A binder for this acyl carrier protein from Chloroflexota has to handle two kinds of chemistry side by side. An acidic loop, bearing glutamate and aspartate, runs into a helix that displays a phenylalanine and an isoleucine. Covering the greasy groups is attractive, but any polar group buried along the way gives up its water and needs a new partner.

The target sequence is: METIEKLQKILQDVFDDETLVIDEHTSAEDIAEWDSFSHIHLCAAVEKEFGIRMTTEQAIRVKSIQDFLRIIEENHSGTL

The starting binder, a 125-residue nanobody, is: DVQLVESGGGLVQPGGSLRLSCAASGRTVGDYSTGWFRQAPGKEREFVVAISRSGRTFDAVSLEGRFTISRDNAKNTVYLQINSLRPEDTAVYYCASARYPGFVGPGYIDDLFYWGQGTLVTVSS

Co-folded model of the target and the binder:
């Protein structure tokens, strides 16, 4: 399953909306339920799914799916 | 300015119940997600439960559904009902109102929310 497909599943679960479709430009401004509380849950779900840890700074600066994709790719490339 | 004032804390016996209140001003509670965190002595602040603008609720799985959030838009107030209280529930309980995706400060979870001053709940053994 591609990374963006996994992210779509995560967002559908967090926002309880199986009809939700995303692309890399989908942002917190596009989804009314994407706020401080759901953002914490969303970041935690991403960490669990991809086996990564996000710093607080990374989590706060995520505004779009593109930002998640970048963070996930950096973890695969750096393996730190 | 956004202000959140918690009340209702106190000393309770194990197995008891307590209702906390969070009275808001400077914003309408129905327009933003509101929730509760708690911090036990010597521990980090942890998420308890939240209610979204639409009225959906989210709680921490580890709390086994003992914590119920509700909202009264007419009173601009959010409530936390705590049931089956245990000594480990002893903590300062903080009301939090969502700021993301709006302005968020430099790098700390504290900047994702407006915070109340907290109300102490003590569950005696």
């Amino acid at each position: 399953m591609e990374t963006i497909e996994k992210l779509q599943k995560i967002l559908q679960d967090v926002f309880d909306d199986e009809t939700l479709v995303i692309d890399e430009h989908t942002s917190a401004e596009d989804i009314a339920e994407w706020d401080s509380f759901s953002h914490i849950h969303l970041c935690a779900a991403v960490e669990k799914e991809f086996g990564i840890r996000m710093t607080t700074e990374q989590a706060i600066r995520v505004k779009s799916i593109q930002d998640f994709l970048r963070i996930i790719e950096e973890n695969h490339s750096g393996t730190l | 300015d956004v202000q959140l004032v918690e009340s209702g804390g106190g000393l309770v016996q194990p197995g008891g119940s307590l209702r906390l209140s969070c009275a808001a001003s400077g914003r309408t509670v129905g327009d933003y997600s509101t929730g509760w965190f708690r911090q036990a002595p010597g521990k980090e602040r942890e998420f308890v439960v939240a209610i979204s603008r639409s009225g959906r609720t989210f709680d921490a799985v580890s709390l086994e559904g003992r914590f119920t959030i509700s909202r009264d838009n007419a009173k601009n107030t959010v409530y936390l009902q705590i049931n089956s209280l245990r000594p480990e529930d002893t903590a300062v309980y903080y009301c939090a109102s969502a700021r993301y995706p709006g302005f968020v400060g430099p790098g700390y979870i504290d900047d994702l929310f407006y915070w109340g001053q907290g109300t102490l709940v003590t569950v005696s053994s």

All structures and binding effects here are computational predictions, with no experimental measurements behind them. Residues are numbered sequentially along each chain, not by an antibody scheme.

At the start, the binder's Ser33, Phe37, Phe47, Ala50, Ala98 and Phe113 gather around the target's own Phe37. The binder's CDR2 loop hydrogen bonds to the target's Glu33, while Tyr100 in CDR3 lies against the stretch from Trp34 to His39. This design is the first lead, and each candidate is built on, and compared with, the current lead.

The first candidate makes the replacement Thr34Met in CDR1, where the threonine only grazes the target's Phe37. Our model estimates that Thr34Met leaves binding essentially unchanged, so the lead stays. Methionine is just as peripheral, apparently adding no useful packing. Elsewhere, the binder's Arg56 loses its hydrogen bond to the backbone of the target's Phe15.

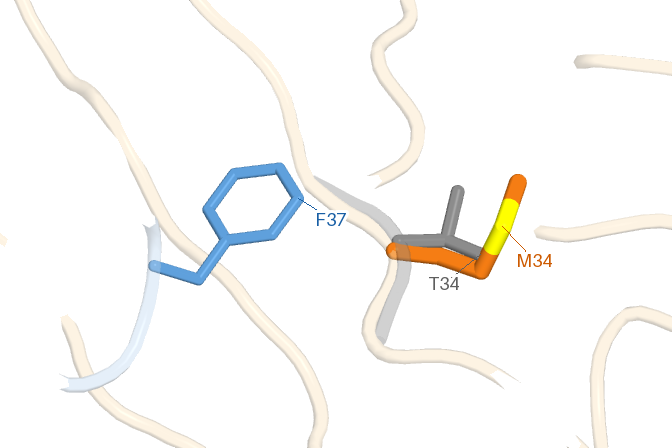
Thr34Met near the target's Phe37, with the old binder overlaid on the new pose; close-ups show old side chains in gray, new ones in orange and target residues in blue. In every panel, a dashed line is a polar contact in that particular model; the text counts only contacts that most of the models share.

Val104Glu puts a charge on a CDR3 residue that brushes the target's Ile60. For Val104Glu, predicted binding holds about steady, and it is not kept. The glutamate finds no lasting partner and probably stays in water. The binder's Val61 and Ile109 pick up contacts with the target's Lys48 and Thr56, respectively, while Arg56 again lets go of Phe15.

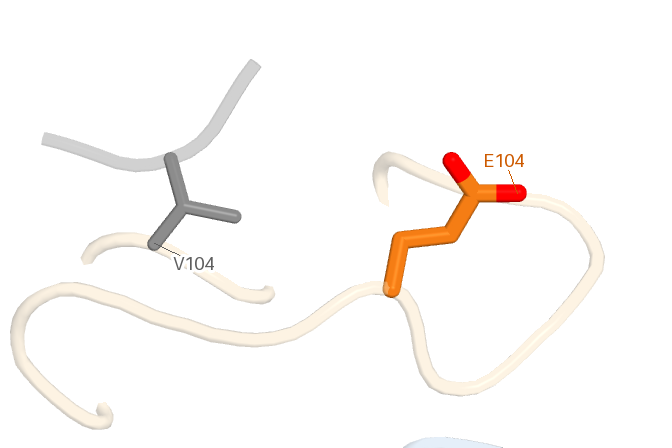
Val104Glu, with the old binder overlaid on the new pose and no target residue close enough to draw.

Next come Arg53Glu and Phe113Trp together. Arg53, in CDR2, lightly touches the target's Ala32, while Phe113, in CDR3, rests against its Ser36, Phe37 and Ile40. Our model suggests that the pair hinders recognition of the target, and both are dropped. No reliable binding arrangement emerges. Glutamate could be repelled by the acidic loop, or tryptophan could crowd the helix, but the effects cannot be separated.

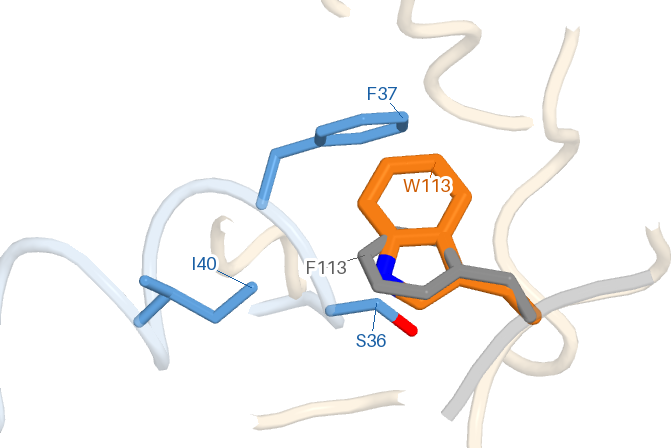
Phe113Trp overlaid on the earlier pose, beside the target's Ser36, Phe37 and Ile40.

Phe113Tyr adds just a hydroxyl to that same ring against Ser36, Phe37 and Ile40. Its predicted effect on binding is positive, and this candidate becomes the current lead. Tyrosine still packs against Ser36 and Phe37 and now hydrogen bonds to the Ser36 backbone, although the Ile40 packing and the Arg56 bond to Phe15 disappear. The likely advantage is a ring of nearly the same shape that also satisfies a polar group.

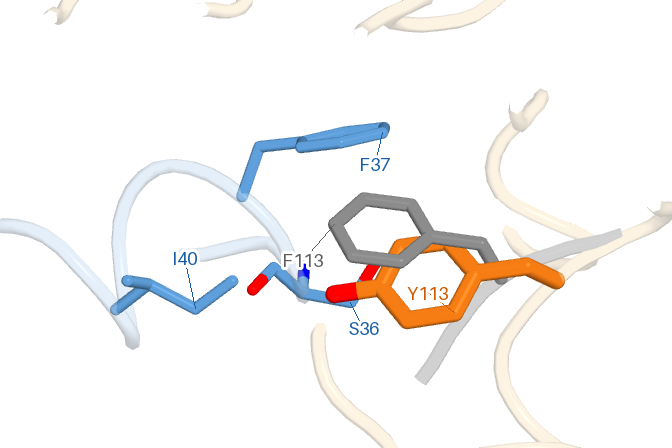
Phe113Tyr with the target's Ser36, Phe37 and Ile40.

Arg56Asn and Ile109Val shorten two binder side chains. Arg56, in CDR2, hydrogen bonds to the backbone of the target's Val14, and Ile109, in CDR3, now skims Ile60. Our model estimates that the combination diminishes binding, so it is set aside. Asparagine only brushes Phe15, Asp16 and Glu33, and valine makes no persistent contact. Lost reach at either position could be responsible.

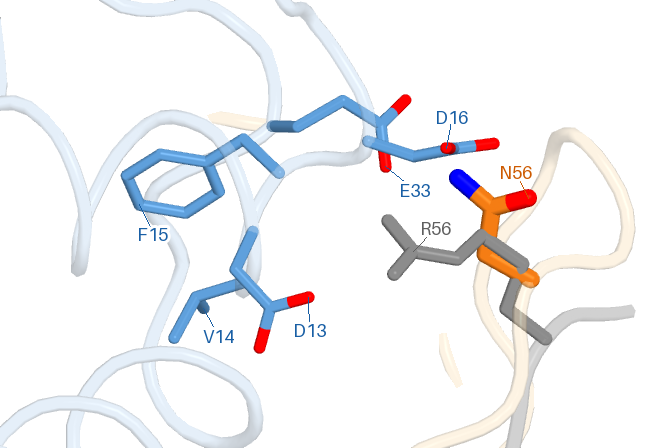
Arg56Asn with the target's Asp13 through Asp16 and Glu33.

Gly35Leu and Gly105Asn add side chains where there were none. Gly35, in CDR1, is in marginal contact with the target's Phe37, as is Gly105, in CDR3, with Lys63. For this pair, predicted binding is far lower, and the lead is unchanged. The model cannot place the binder with confidence. Leucine might intrude on the space around Phe37, though neither replacement is tested alone.

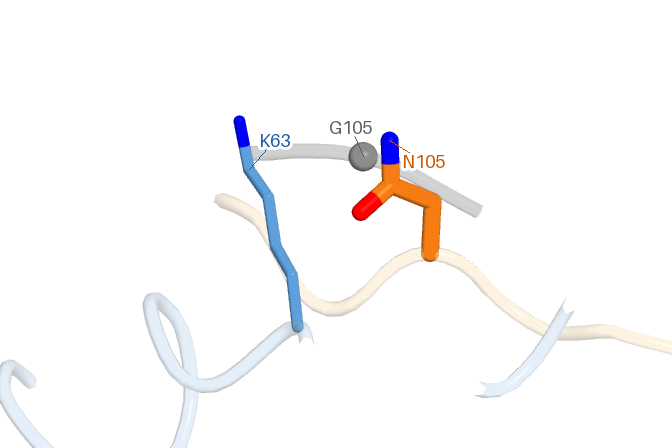
Gly105Asn near the target's Lys63.

Gly102Trp and Tyr113Leu both alter CDR3. Gly102 sits lightly against the target's Trp34, Asp35 and Ser36, and Tyr113 supplies the Ser36 hydrogen bond and the packing on Ser36 and Phe37. Our model suggests that the two severely hinder recognition, so neither is kept. The complex has no dependable geometry. Leucine lacks both ring and hydroxyl, and tryptophan demands much more room than glycine; either could be costly.

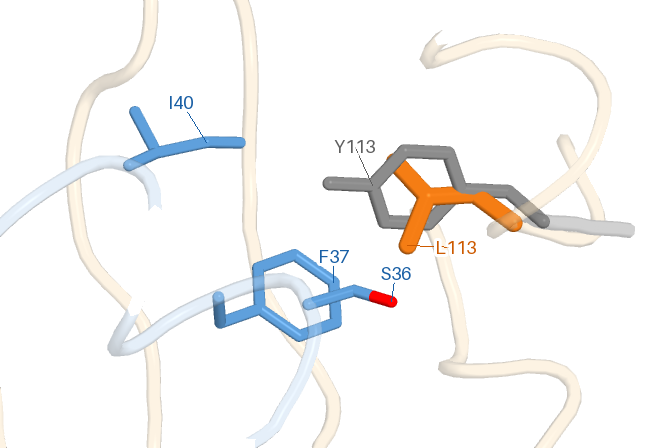
Tyr113Leu with the target's Ser36, Phe37 and Ile40.

Phe58Arg replaces a CDR2 ring that lies against the target's Ser38 and His41. The predicted effect on binding is strongly negative, and phenylalanine stays. With no trustworthy structure for the variant, the reason is an inference: a flexible, charged chain is probably a poor substitute for a flat, nonpolar face against this helix.

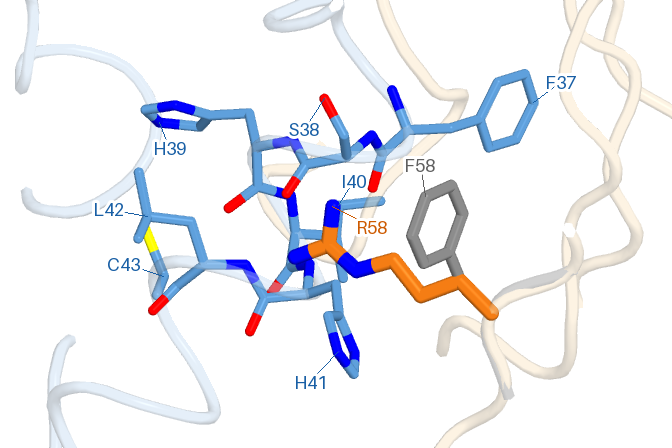
Phe58Arg overlaid on the earlier pose, alongside the target's Phe37 through Cys43.

Ser33Ile changes a CDR1 residue that hydrogen bonds to the target's Asp35 and packs against its Phe37. Our model estimates that Ser33Ile sharply diminishes binding, and it is discarded. The binder's placement becomes uncertain. A greasy neighbor might seem to suit Phe37, but isoleucine is bulkier than serine and offers the aspartate no hydrogen bond.

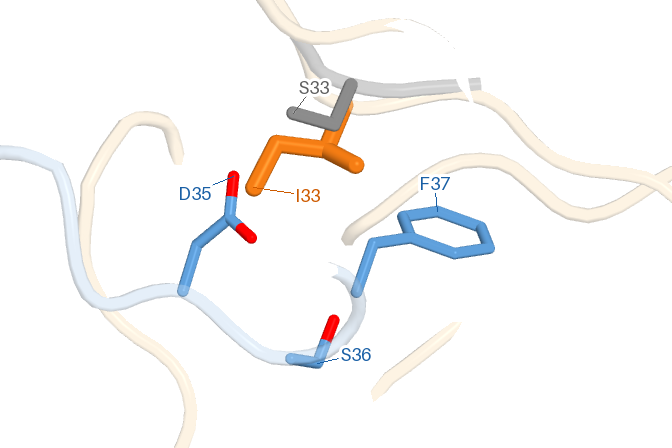
Ser33Ile overlaid on the earlier pose, with the target's Asp35, Ser36 and Phe37.

Ala98Pro sits at the base of CDR3, where the alanine's methyl meets the target's Phe37. For Ala98Pro, binding is expected to be much lower, so alanine remains. No convincing complex is found. Proline removes a backbone NH and restricts the chain, which may distort the loop just where it meets the target's ring.

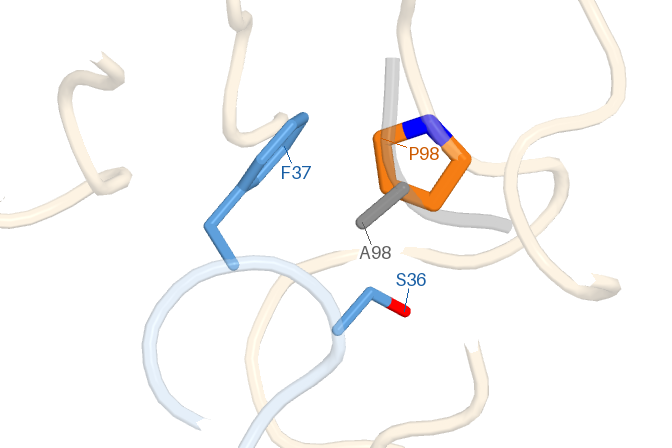
Ala98Pro with the target's Ser36 and Phe37.

Gly105Asp and Gly107Thr replace CDR3 glycines that just reach the target's Lys63 and Ile60, respectively. Our model suggests that the pair enhances recognition, and both join the current lead. Asp105 forms salt bridges with the target's Arg61 and Lys63 and packs against the lysine. Thr107 only grazes Arg61, while the binder's Ile109 settles against Ile60. Pairing an acid with this basic patch is a plausible explanation, though the gain belongs to the two replacements together.

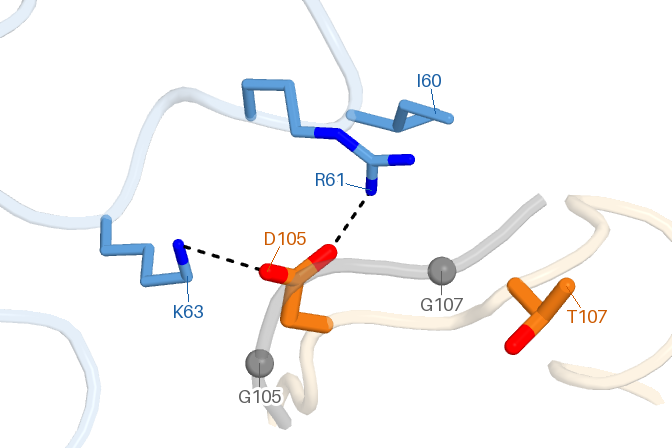
Gly105Asp and Gly107Thr with the target's Ile60, Arg61 and Lys63.

Ser33Asn and Gly102Pro revisit the serine that touches the target's Asp35 and Phe37, and the glycine skirting Trp34 through Ser36. Their predicted effect on binding is heavily negative, and the lead stands. The model settles on no credible arrangement. Asparagine can donate hydrogen bonds but may be too large, and proline may forbid a bend that glycine allows. Either could account for the loss.

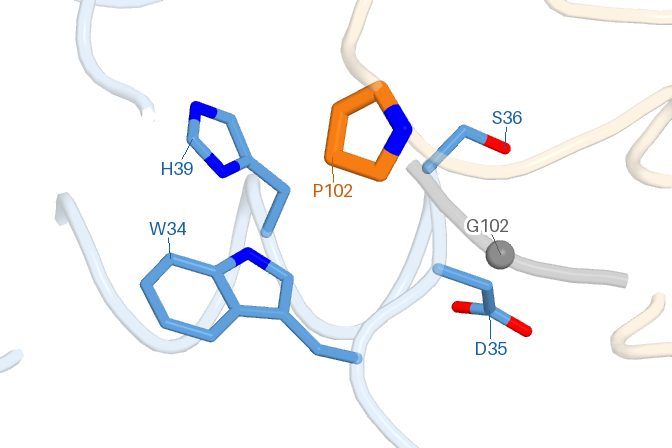
Gly102Pro overlaid on the earlier pose, with the target's Trp34, Asp35, Ser36 and His39.

Thr34Met returns, this time with Pro101Arg in CDR3. Thr34 grazes the target's Phe37, and Pro101 is at the fringe of Ala32 and Asp35. Our model estimates that the combination boosts binding, making it the current lead. Met34 stays peripheral, and Arg101 only brushes Ala32, Trp34 and Asp35, so the contacts do not explain the gain. Thr34Met was neutral in the starting design, which hints at a role for position 101, perhaps through positive charge near the acidic loop or a freer backbone.

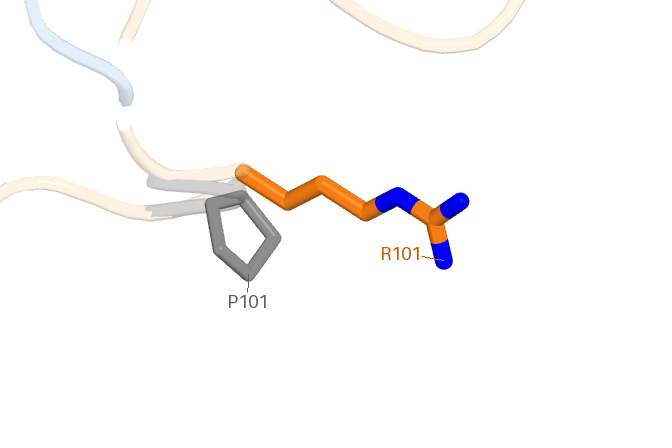
Pro101Arg, with no target residue close enough to draw.

Arg56Lys comes paired with Ile109Pro. Arg56 bonds to the backbone of the target's Val14 and now lies against Asp16, while Ile109 packs against Ile60. For this candidate, predicted binding is roughly level, and the lead is retained. Lysine packs against Val14 without the hydrogen bond, and proline still meets Ile60, so preserved contact may be enough. Tyr113 also loses its bond to Ser36, a caution against treating that bond as indispensable.

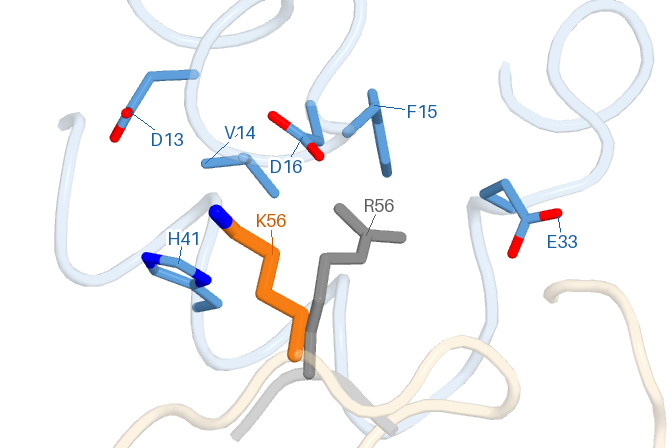
Arg56Lys with the target's Asp13 through Asp16, Glu33 and His41.

Ser33Tyr puts an aromatic ring in place of the serine between the target's Asp35 and Phe37. Our model suggests that Ser33Tyr greatly hinders recognition, and serine is kept. The resulting complex is too uncertain to interpret. Tyrosine has a hydroxyl, but holds it much farther from the backbone. Limited room would fit all the replacements tried here.

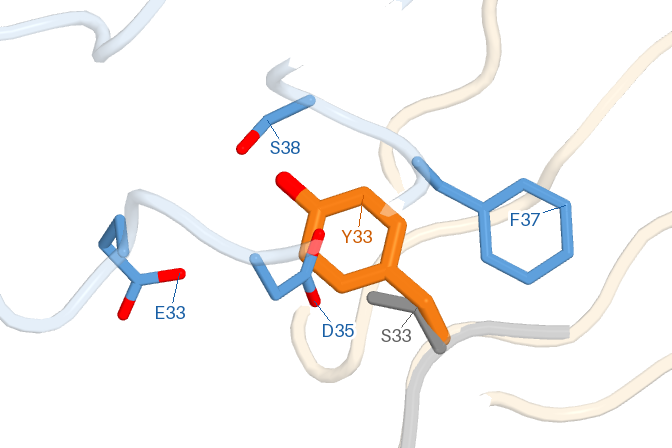
Ser33Tyr overlaid on the earlier pose, with the target's Glu33, Asp35, Phe37 and Ser38.

Thr107Val swaps a hydroxyl for a methyl on a CDR3 residue that, in the current lead, has no lasting target contact. The predicted effect on binding is about neutral, and threonine stays. Valine makes no stable contact either, suggesting that the hydroxyl matters little.

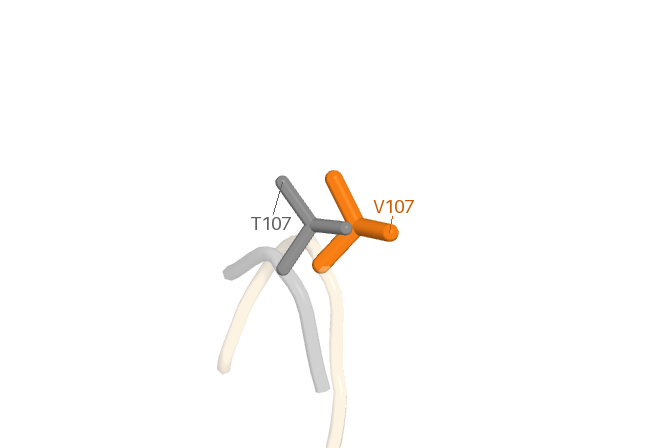
Thr107Val, with no target residue near enough to draw.

The best design overall carries Thr34Met, Pro101Arg, Gly105Asp, Gly107Thr and Phe113Tyr. It is predicted to bind far better than the starting nanobody, with a confidently modelled interface.

Its sequence is: DVQLVESGGGLVQPGGSLRLSCAASGRTVGDYSMGWFRQAPGKEREFVVAISRSGRTFDAVSLEGRFTISRDNAKNTVYLQINSLRPEDTAVYYCASARYRGFVDPTYIDDLYYWGQGTLVTVSS

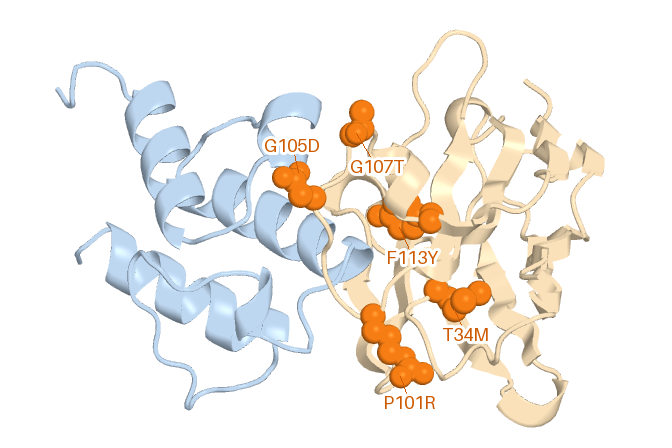
The final complex, with the target in pale blue, the binder in pale orange and side chains that differ from the start as orange spheres.

Some unchanged residues have different roles in this complex. The binder's Phe103 covers the target's Ala28, Trp34, Asp35, Ser36 and His39, as Tyr100 did at the start, and Arg53 forms a salt bridge with Glu33.

Above all, the predictions favor a close fit around the target's Phe37 and the neighboring helix. That means small binder residues, Ser33, Ala50 and Ala98, among aromatic ones at 37, 47, 58 and 113. Serine at 33 also satisfies the target's Asp35, and tyrosine is the preferred ring at 113, where it can reach the Ser36 backbone. Around this core, the favored design places Arg53 and Arg101 near the acidic loop, Asp105 against Lys63, a long basic side chain at 56 by Val14, and a nonpolar one at 109 against Ile60. Positions 34, 104 and 107 tolerate the alternatives tried.

The predictions argue against enlarging Ser33, putting proline at 98 or trading Phe58 for arginine. Bulk at Gly35, bulk or rigidity at Gly102, an acid at 53 and shortening at 56 or 109 also look risky, although that evidence comes only from paired replacements.